# Side-chain swaps in a nanobody directed at a Roadblock/LC7 domain

An exposed loop aspartate marks one end of the site studied here, on a Roadblock/LC7 domain-containing protein from Nitrososphaerota.

Target sequence: MNFDELCGKVMNIDSEIRFAGILDKNGQLVSGGYKDGLSSHLLSDESKMSFHYASKAWESRMNLSHRVGKERFSIVEFEKVKQISVPVDAHNILLVSVEPKVEHNKIVTGILSLLNPA

Starting nanobody (VHH) sequence: QVQLVESGGGLVQAGGSLRLSCAASGSISSLLRNGWYRQAPGKERELVAAIYKYGGSTYYADSVKGRFTISRDNAKNTVYLQMNSLKPEDTAVYYCAAKLSWQSDDYWGQGTQVTVSS

Structure prediction before any mutation:
Amino acid sequence: MNFDELCGKVMNIDSEIRFAGILDKNGQLVSGGYKDGLSSHLLSDESKMSFHYASKAWESRMNLSHRVGKERFSIVEFEKVKQISVPVDAHNILLVSVEPKVEHNKIVTGILSLLNPA
Amino acid sequence: QVQLVESGGGLVQAGGSLRLSCAASGSISSLLRNGWYRQAPGKERELVAAIYKYGGSTYYADSVKGRFTISRDNAKNTVYLQMNSLKPEDTAVYYCAAKLSWQSDDYWGQGTQVTVSS
């Protein structure tokens, strides 16, 4: 499944998804974005730095993989947004932003099913 | 190179209906996103509706929800905007737009005038 297809299908898992995008190891957004009509809570420069931080945090967690195995997903909940991260391959991570009230288990299960269809 | 040609604009009384068509020179099945924008005199261009290839999800601006419907017909290679319950404030030039991938620039049509009289 290519990244454009993955981001499109992830957007459809739940109506409360705000953003679905693929970041490379440098924090560059290579596919996806915000749903039409929505924008980041952050300014443009802050969004770029946020992506860089997310990519670096993932890199830090990957350093533990030889001891605890590969990361399946991570979740950070803020008062105004919930961010879900799912590694998609050795070089890329899917970042998904949702409304904080959303049950993230449904979204995580949906994402993992798209990545591992059977 | 994708070319887009709008049709179906015209003069209509308030409460009436119009159906805009956007014919594409290439297959619409290859386009990630199709959108309808409008621009009234002295105003900025605004996104009215969008439809996505993967999952078939749609977006509507709040000002048109429940009145406008975007759709795709792959057999006719055409994107439609069905506009019902038209209001004078819907008066604008309507533009069809298409995007090949999340990160690509949009292709634009020439526009079609919609005028709604009271």

Structures and binding outcomes alike were predicted by computation, and none was measured. Residues were numbered sequentially along each chain, not by an antibody scheme.

In the starting model that aspartate, target D36, formed a salt bridge with binder R33 (CDR1), hydrogen-bonded to Y52 (CDR2), and lay against Y59 (CDR2) and framework L47. Along a target helix, binder Y54 covered D4 and E5, and joined G55 and S57 in bonding to target N12. From CDR3, W102 met target D4, C7, S31 and G32, while Q103 met V30 and G32. Each step was compared with the working design, the best obtained up to then.

## Step 1: G56T

Following G56T, the complex was predicted to be more stable. Binder G56 had only grazed target N12, whereas threonine rested on target G8 and hydrogen-bonded to its backbone. Binder S57 added a backbone bond to N12, although Y52 lost its packing on D36. A glycine leaves a helix backbone exposed, which probably suited a short hydroxyl-bearing partner. The swap was kept.

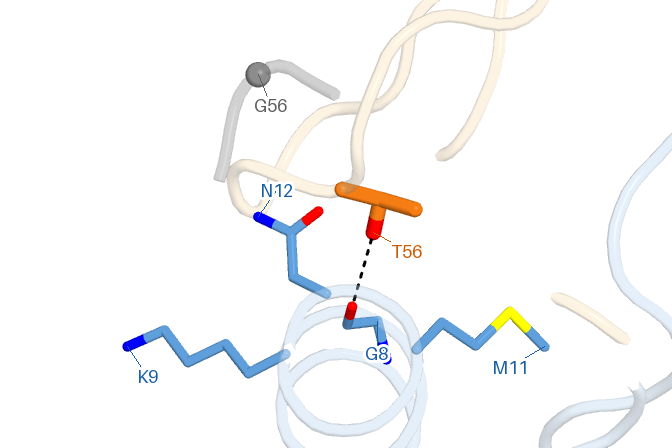
G56T near target G8, K9, M11 and N12, with the old binder laid onto the new pose, the old residue gray, the new orange and the target blue. Here and below, any dashes link polar atoms that lie close in one sampled model; some don't hold up in repeat predictions, and the text doesn't count them.

## Step 2: W102K and Q103S

For the W102K, Q103S variant, predicted binding strength shrank sharply, and no reliable pose emerged. Binder W102 had spanned target D4, C7, M11, S31 and G32, and Q103 had lain along L29 and V30 while bonding to G32. The new side chains presumably covered this surface poorly, though their effects were not separated. Both were discarded.

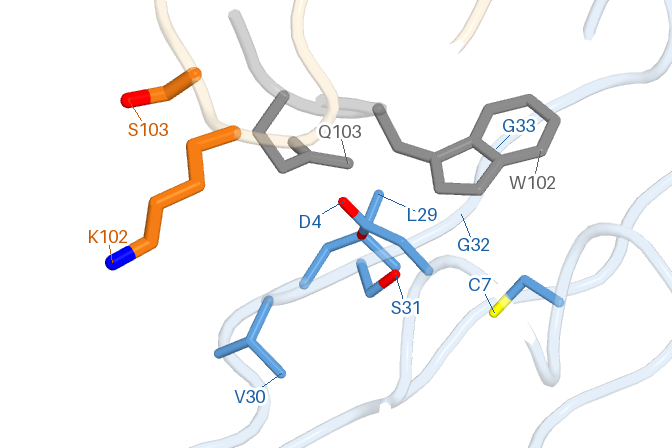
W102K and Q103S laid onto the earlier pose, near target D4, C7 and L29 to G33.

## Step 3: T56G and Q103R

Weaker binding was computed for T56G with Q103R. Binder R103 lay along target L29, V30 and S31 but lacked glutamine's bond to the G32 backbone. The return to glycine removed the contacts with target G8, and S57 lost its backbone bond to N12. Contacts regained by binder Y52 and Y54 apparently did not compensate, and the working design stood.

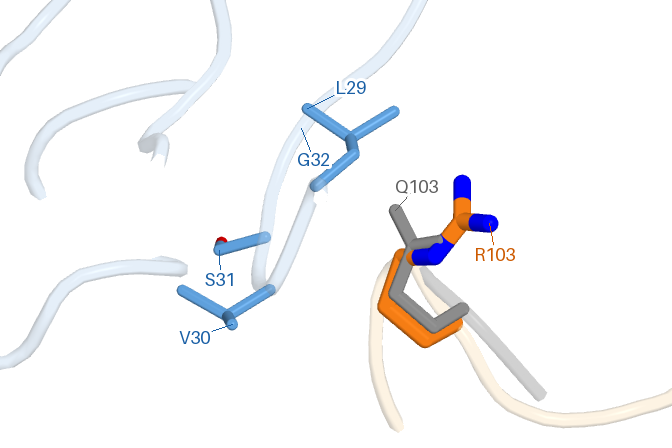
Q103R beside target L29, V30, S31 and G32.

## Step 4: G55N and W102Y

Following G55N and W102Y, the modelled complex was far less stable, and its geometry was uncertain. Binder G55 had bonded through its backbone to target N12. Tyrosine may have been unable to bridge helix and loop as the larger W102 ring had, but the asparagine could also have contributed. Neither was kept.

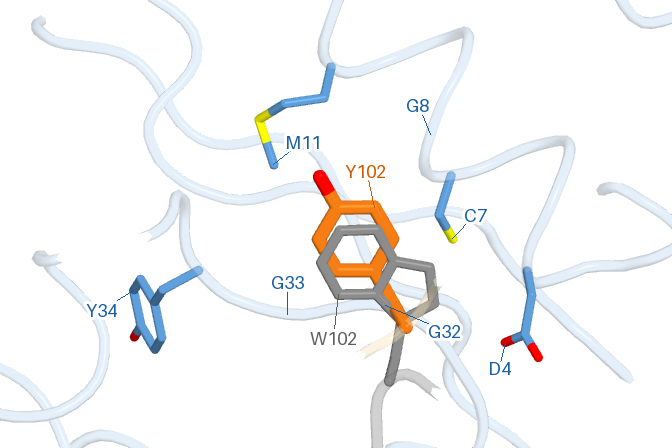
W102Y among target D4, C7, G8, M11 and G32 to Y34.

## Step 5: L32W and Y54F

For the L32W, Y54F variant, expected binding strength fell steeply, and the nanobody could not be placed with confidence. Binder Y54 had hydrogen-bonded to target N2 and covered D4 and E5, while L32 only brushed D4. Either the missing hydroxyl or crowding by tryptophan could have been responsible. The pair was dropped.

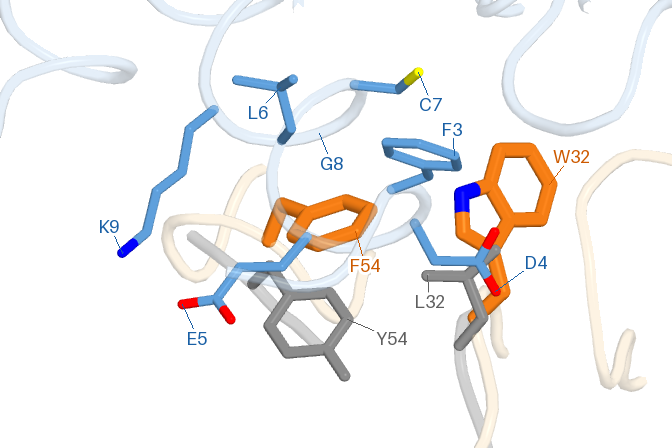
Y54F and L32W laid onto the earlier pose, along target F3 to K9.

## Step 6: Y52E and Y59Q

Much weaker binding was computed for Y52E with Y59Q, without a dependable pose. Binder Y52 had hydrogen-bonded to target D36, and Y59 had lain over D36 and G37. The swaps removed both rings and put a negative charge near the aspartate, where repulsion was plausible. Both tyrosines were retained.

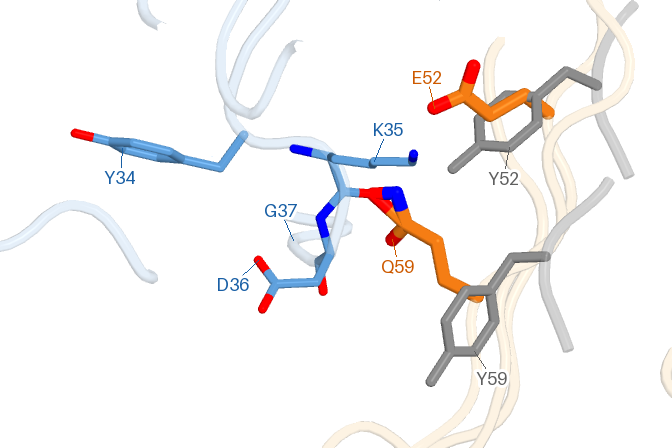
Y59Q and Y52E beside target Y34, K35, D36 and G37.

## Step 7: R33K and G55K

Following R33K and G55K, the predicted complex was more stable. Binder K33 preserved the salt bridge to target D36. K55 exchanged glycine's backbone bond to N12 for packing on target M11, probably through the hydrocarbon part of lysine.

The surrounding contacts also shifted. Binder L32, Y52 and Y54 gained packing on target D4, D36 and G8, respectively. S57 lost its bonds to N12, while T56 released the G8 backbone and now engaged N12. Broader packing may have outweighed the lost bonds, but neither swap could be credited alone. Both entered the working design.

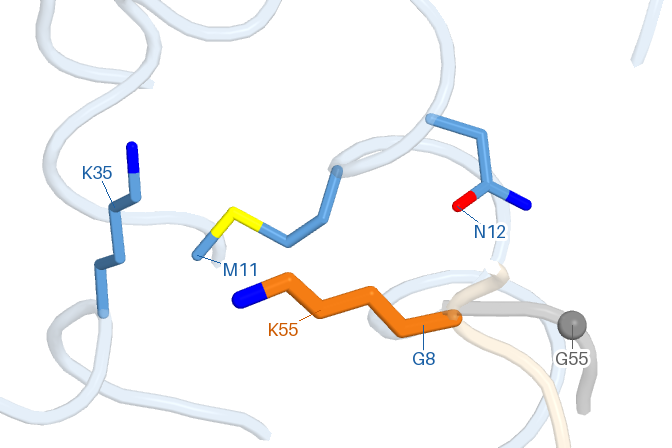
G55K near target G8, M11, N12 and K35.

## Step 8: Y54T and T56S

For the Y54T, T56S variant, computed binding strength shrank greatly, leaving no trustworthy pose. Binder Y54 had stretched across target D4, E5, G8 and K9, and T56 had both touched and hydrogen-bonded to N12. The replacements kept hydroxyl groups but had less carbon, suggesting that size and shape mattered along this helix. They were set aside.

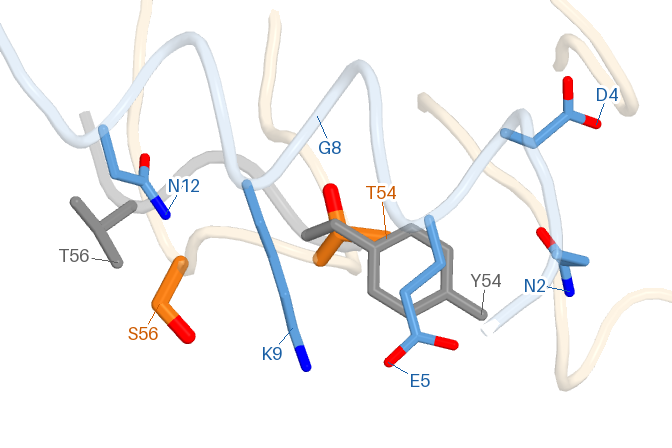
Y54T and T56S laid onto the earlier pose, near target D4, E5, G8, K9 and N12.

## Step 9: K33R and T56N

The calculation gave far weaker binding for K33R with T56N, and no settled arrangement. Arginine at binder position 33 had paired with target D36 in earlier designs, so disruption of the T56 contacts with N12 seemed the likelier cause. Arginine might nevertheless have fitted the shifted interface less well. Neither swap was adopted.

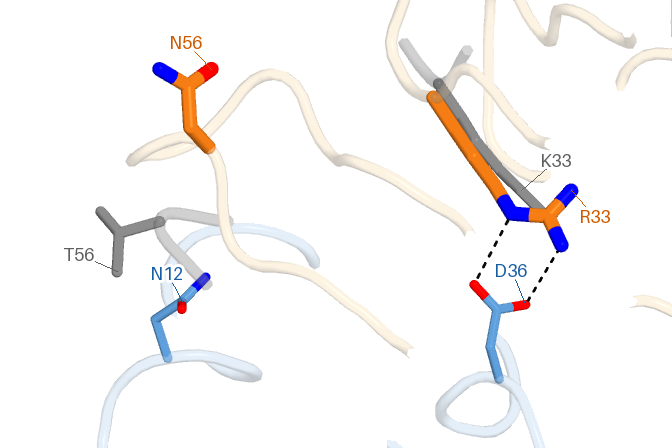
K33R and T56N with target N12 and D36.

## Step 10: S101A

Following S101A alone, the complex was predicted to be much less stable, with its pose unresolved. Binder S101, in CDR3, had made only glancing contact with target D4, so the contacts did not explain why removing one hydroxyl cost so much. Serine stayed.

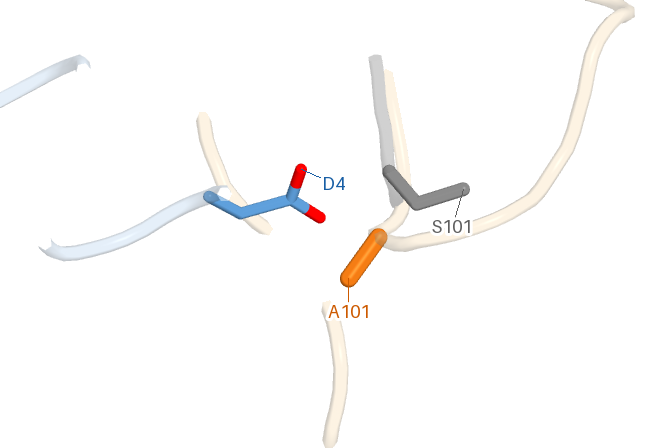
S101A laid onto the earlier pose, beside target D4.

## Step 11: Y52V and Y59L

For the Y52V, Y59L variant, modelled binding strength dropped heavily, and no clear placement was found. Valine could not reproduce the hydrogen bond from binder Y52 to target D36, and leucine lacked the flat ring that Y59 had laid over D36 and G37. Hydrophobic character alone thus appeared insufficient at one or both positions. The pair was rejected.

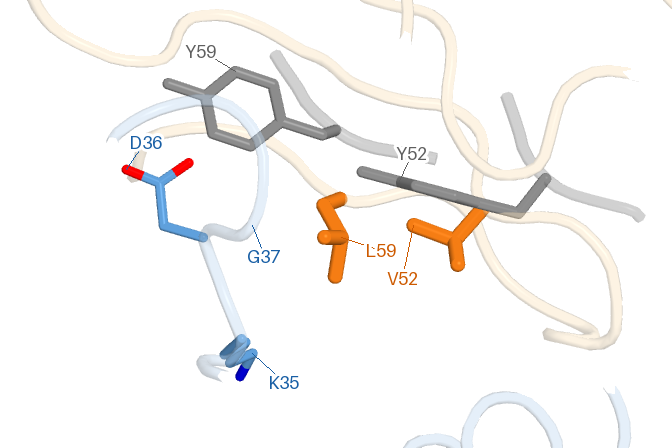
Y59L and Y52V beside target K35, D36 and G37.

## Step 12: Y59D and S101N

Far weaker binding was computed for Y59D with S101N, and the new contacts could not be assigned. Aspartate at binder position 59 replaced the ring covering target D36 with a like charge, a probable penalty. However, position 101 had already proved sensitive on its own, so the cause remained ambiguous. The working design was unchanged.

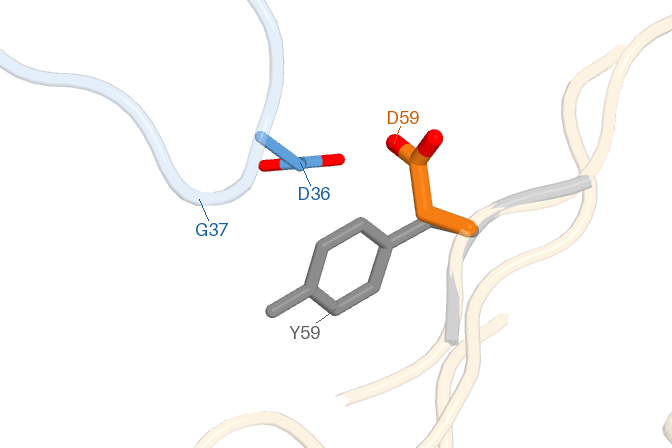
Y59D laid onto the earlier pose, beside target D36 and G37.

## Step 13: L32R and Y54K

Following L32R and Y54K, the predicted complex was far less stable and had no well-defined pose. Binder L32 had leaned on target D4, and Y54 on the helix from D4 to K9. Positive charges might seem suited to acidic D4 and E5, but any attraction apparently failed to replace that packing. Both swaps were discarded.

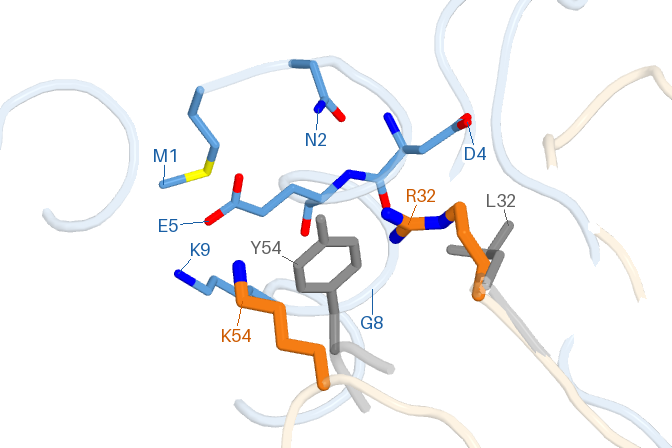
Y54K and L32R laid onto the earlier pose, near target N2, D4, E5, G8 and K9.

## Step 14: K55H and S101H

For the K55H, S101H variant, predicted binding strength persisted at about the same level. Binder H55 still lay on target M11 and added a hydrogen bond to the G8 backbone, while H101 bonded to D4. Meanwhile, binder Y54 lost its packing on D4, as did T56 on N12. These gains and losses may have cancelled, and the working design kept K55 and S101.

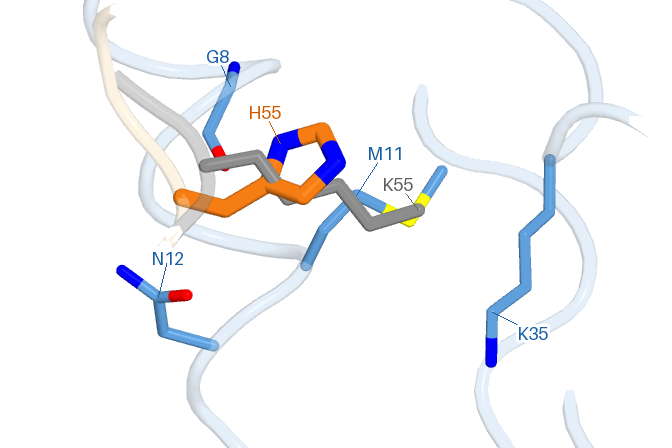
K55H near target G8, M11, N12 and K35.

## Step 15: Y59M and S101F

Computed binding was much weaker for Y59M with S101F, and no credible pose was obtained. Flexible methionine replaced the binder ring over target D36 and G37, while phenylalanine brought nonpolar bulk close to charged D4. Either could have been unfavorable, and neither was carried forward.

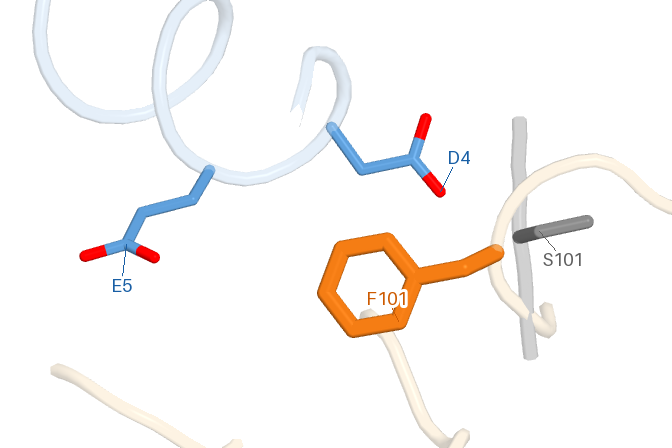
S101F laid onto the earlier pose, beside target D4 and E5.

## Step 16: K33N and K55L

Following K33N and K55L, the modelled complex was much less stable, with the nanobody's position in doubt. Short, neutral asparagine could not maintain the salt bridge from binder K33 to target D36. Since leucine could in principle pack on target M11 as K55 had, the lost bridge was the more plausible cause, though it was not isolated. Both lysines stayed.

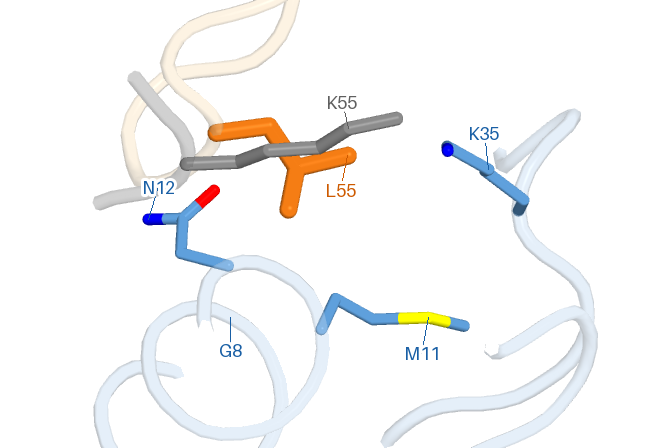
K55L near target G8, M11, N12 and K35.

## Step 17: N34V and L100P

For the N34V, L100P variant, predicted binding strength grew. Binder position 34 made no lasting target contact before or after, and proline gave up the marginal contact of L100 with target D4. Nearby, binder W102 gained a backbone bond to D4 and packing on L29 and V30, while ceasing to pack on D4. Binder Y54 and Q103 lost their packing on target K9 and V30, respectively.

The benefit therefore seemed indirect. Proline may have restrained CDR3, or valine may have supported the fold beneath it. Both swaps entered the working design.

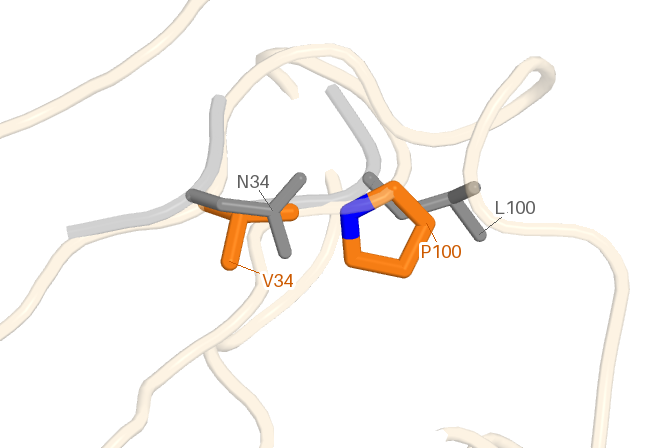
L100P and N34V, with no target residue close enough to be drawn.

## Step 18: Y52D and S101G

Greatly weakened binding was computed for Y52D with S101G, with no convincing pose. Binder Y52 had both contacted and hydrogen-bonded to target D36, which another aspartate would probably repel. Glycine at position 101, only marginally in contact with D4 as serine, might also have loosened CDR3. The pair was not kept.

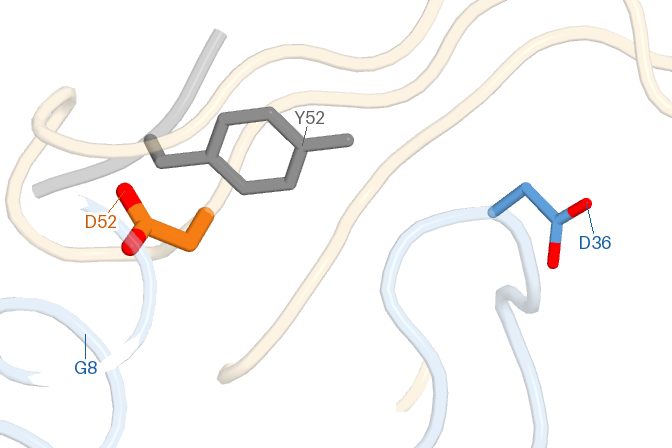
Y52D with target G8 and D36.

## Step 19: T56R

Following T56R, the complex was expected to be far less stable, and it could not be modelled reliably. Binder T56 had rested against target N12 and bonded to it through both backbone and side chain. Arginine was probably too long to reproduce that close fit. Threonine was retained.

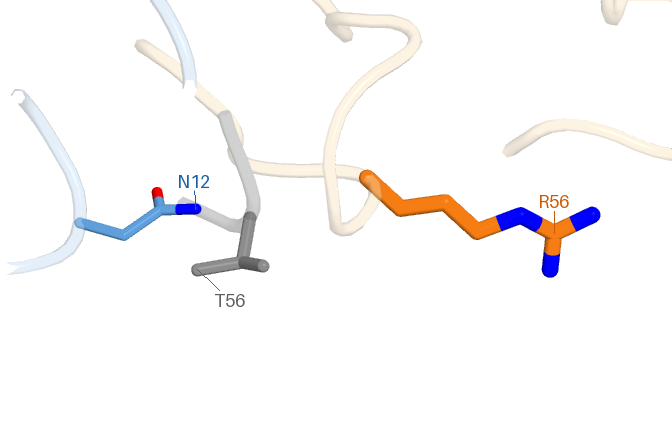
T56R laid onto the earlier pose, beside target N12.

## The combined swaps: R33K, N34V, G55K, G56T and L100P

The best design overall came from step 17. It was predicted to bind far better than the starting nanobody, and its interface was modelled with confidence.

Final sequence: QVQLVESGGGLVQAGGSLRLSCAASGSISSLLKVGWYRQAPGKERELVAAIYKYKTSTYYADSVKGRFTISRDNAKNTVYLQMNSLKPEDTAVYYCAAKPSWQSDDYWGQGTQVTVSS

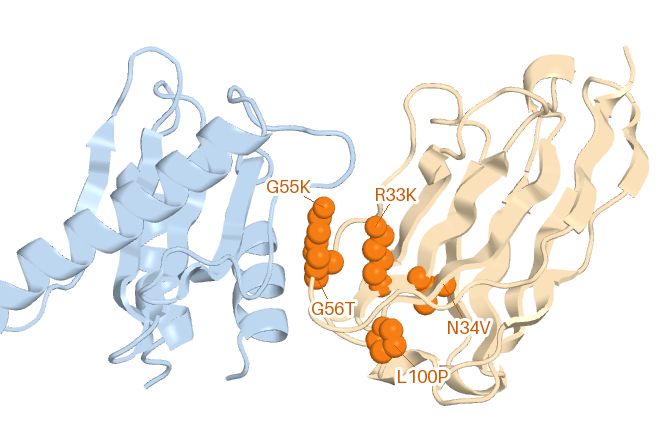
The whole final complex, with the target pale blue, the binder pale orange and the side chains that differ from the start as orange spheres.

Around target D36, the predictions favored a positive charge at binder position 33, with Y52 supplying a hydrogen bond and Y59 and L47 supplying packing. Along the target helix, they favored L32 against D4, the Y54 ring across D4, E5 and G8, a side chain at 55 able to reach M11 (lysine, or histidine alongside H101), and compact, hydrogen-bonding T56 at N12. The large W102 linked target D4 to the L29 to G32 loop, with the V34 and P100 pair apparently helping indirectly.

The predictions disfavored arginine at binder position 56 and alanine at 101, each tested alone. Less specifically, the paired swaps argued against placing acids near target D36, neutralizing binder position 33, and replacing the aromatic residues Y52, Y54, Y59 or W102, even with other rings or with charges that looked complementary.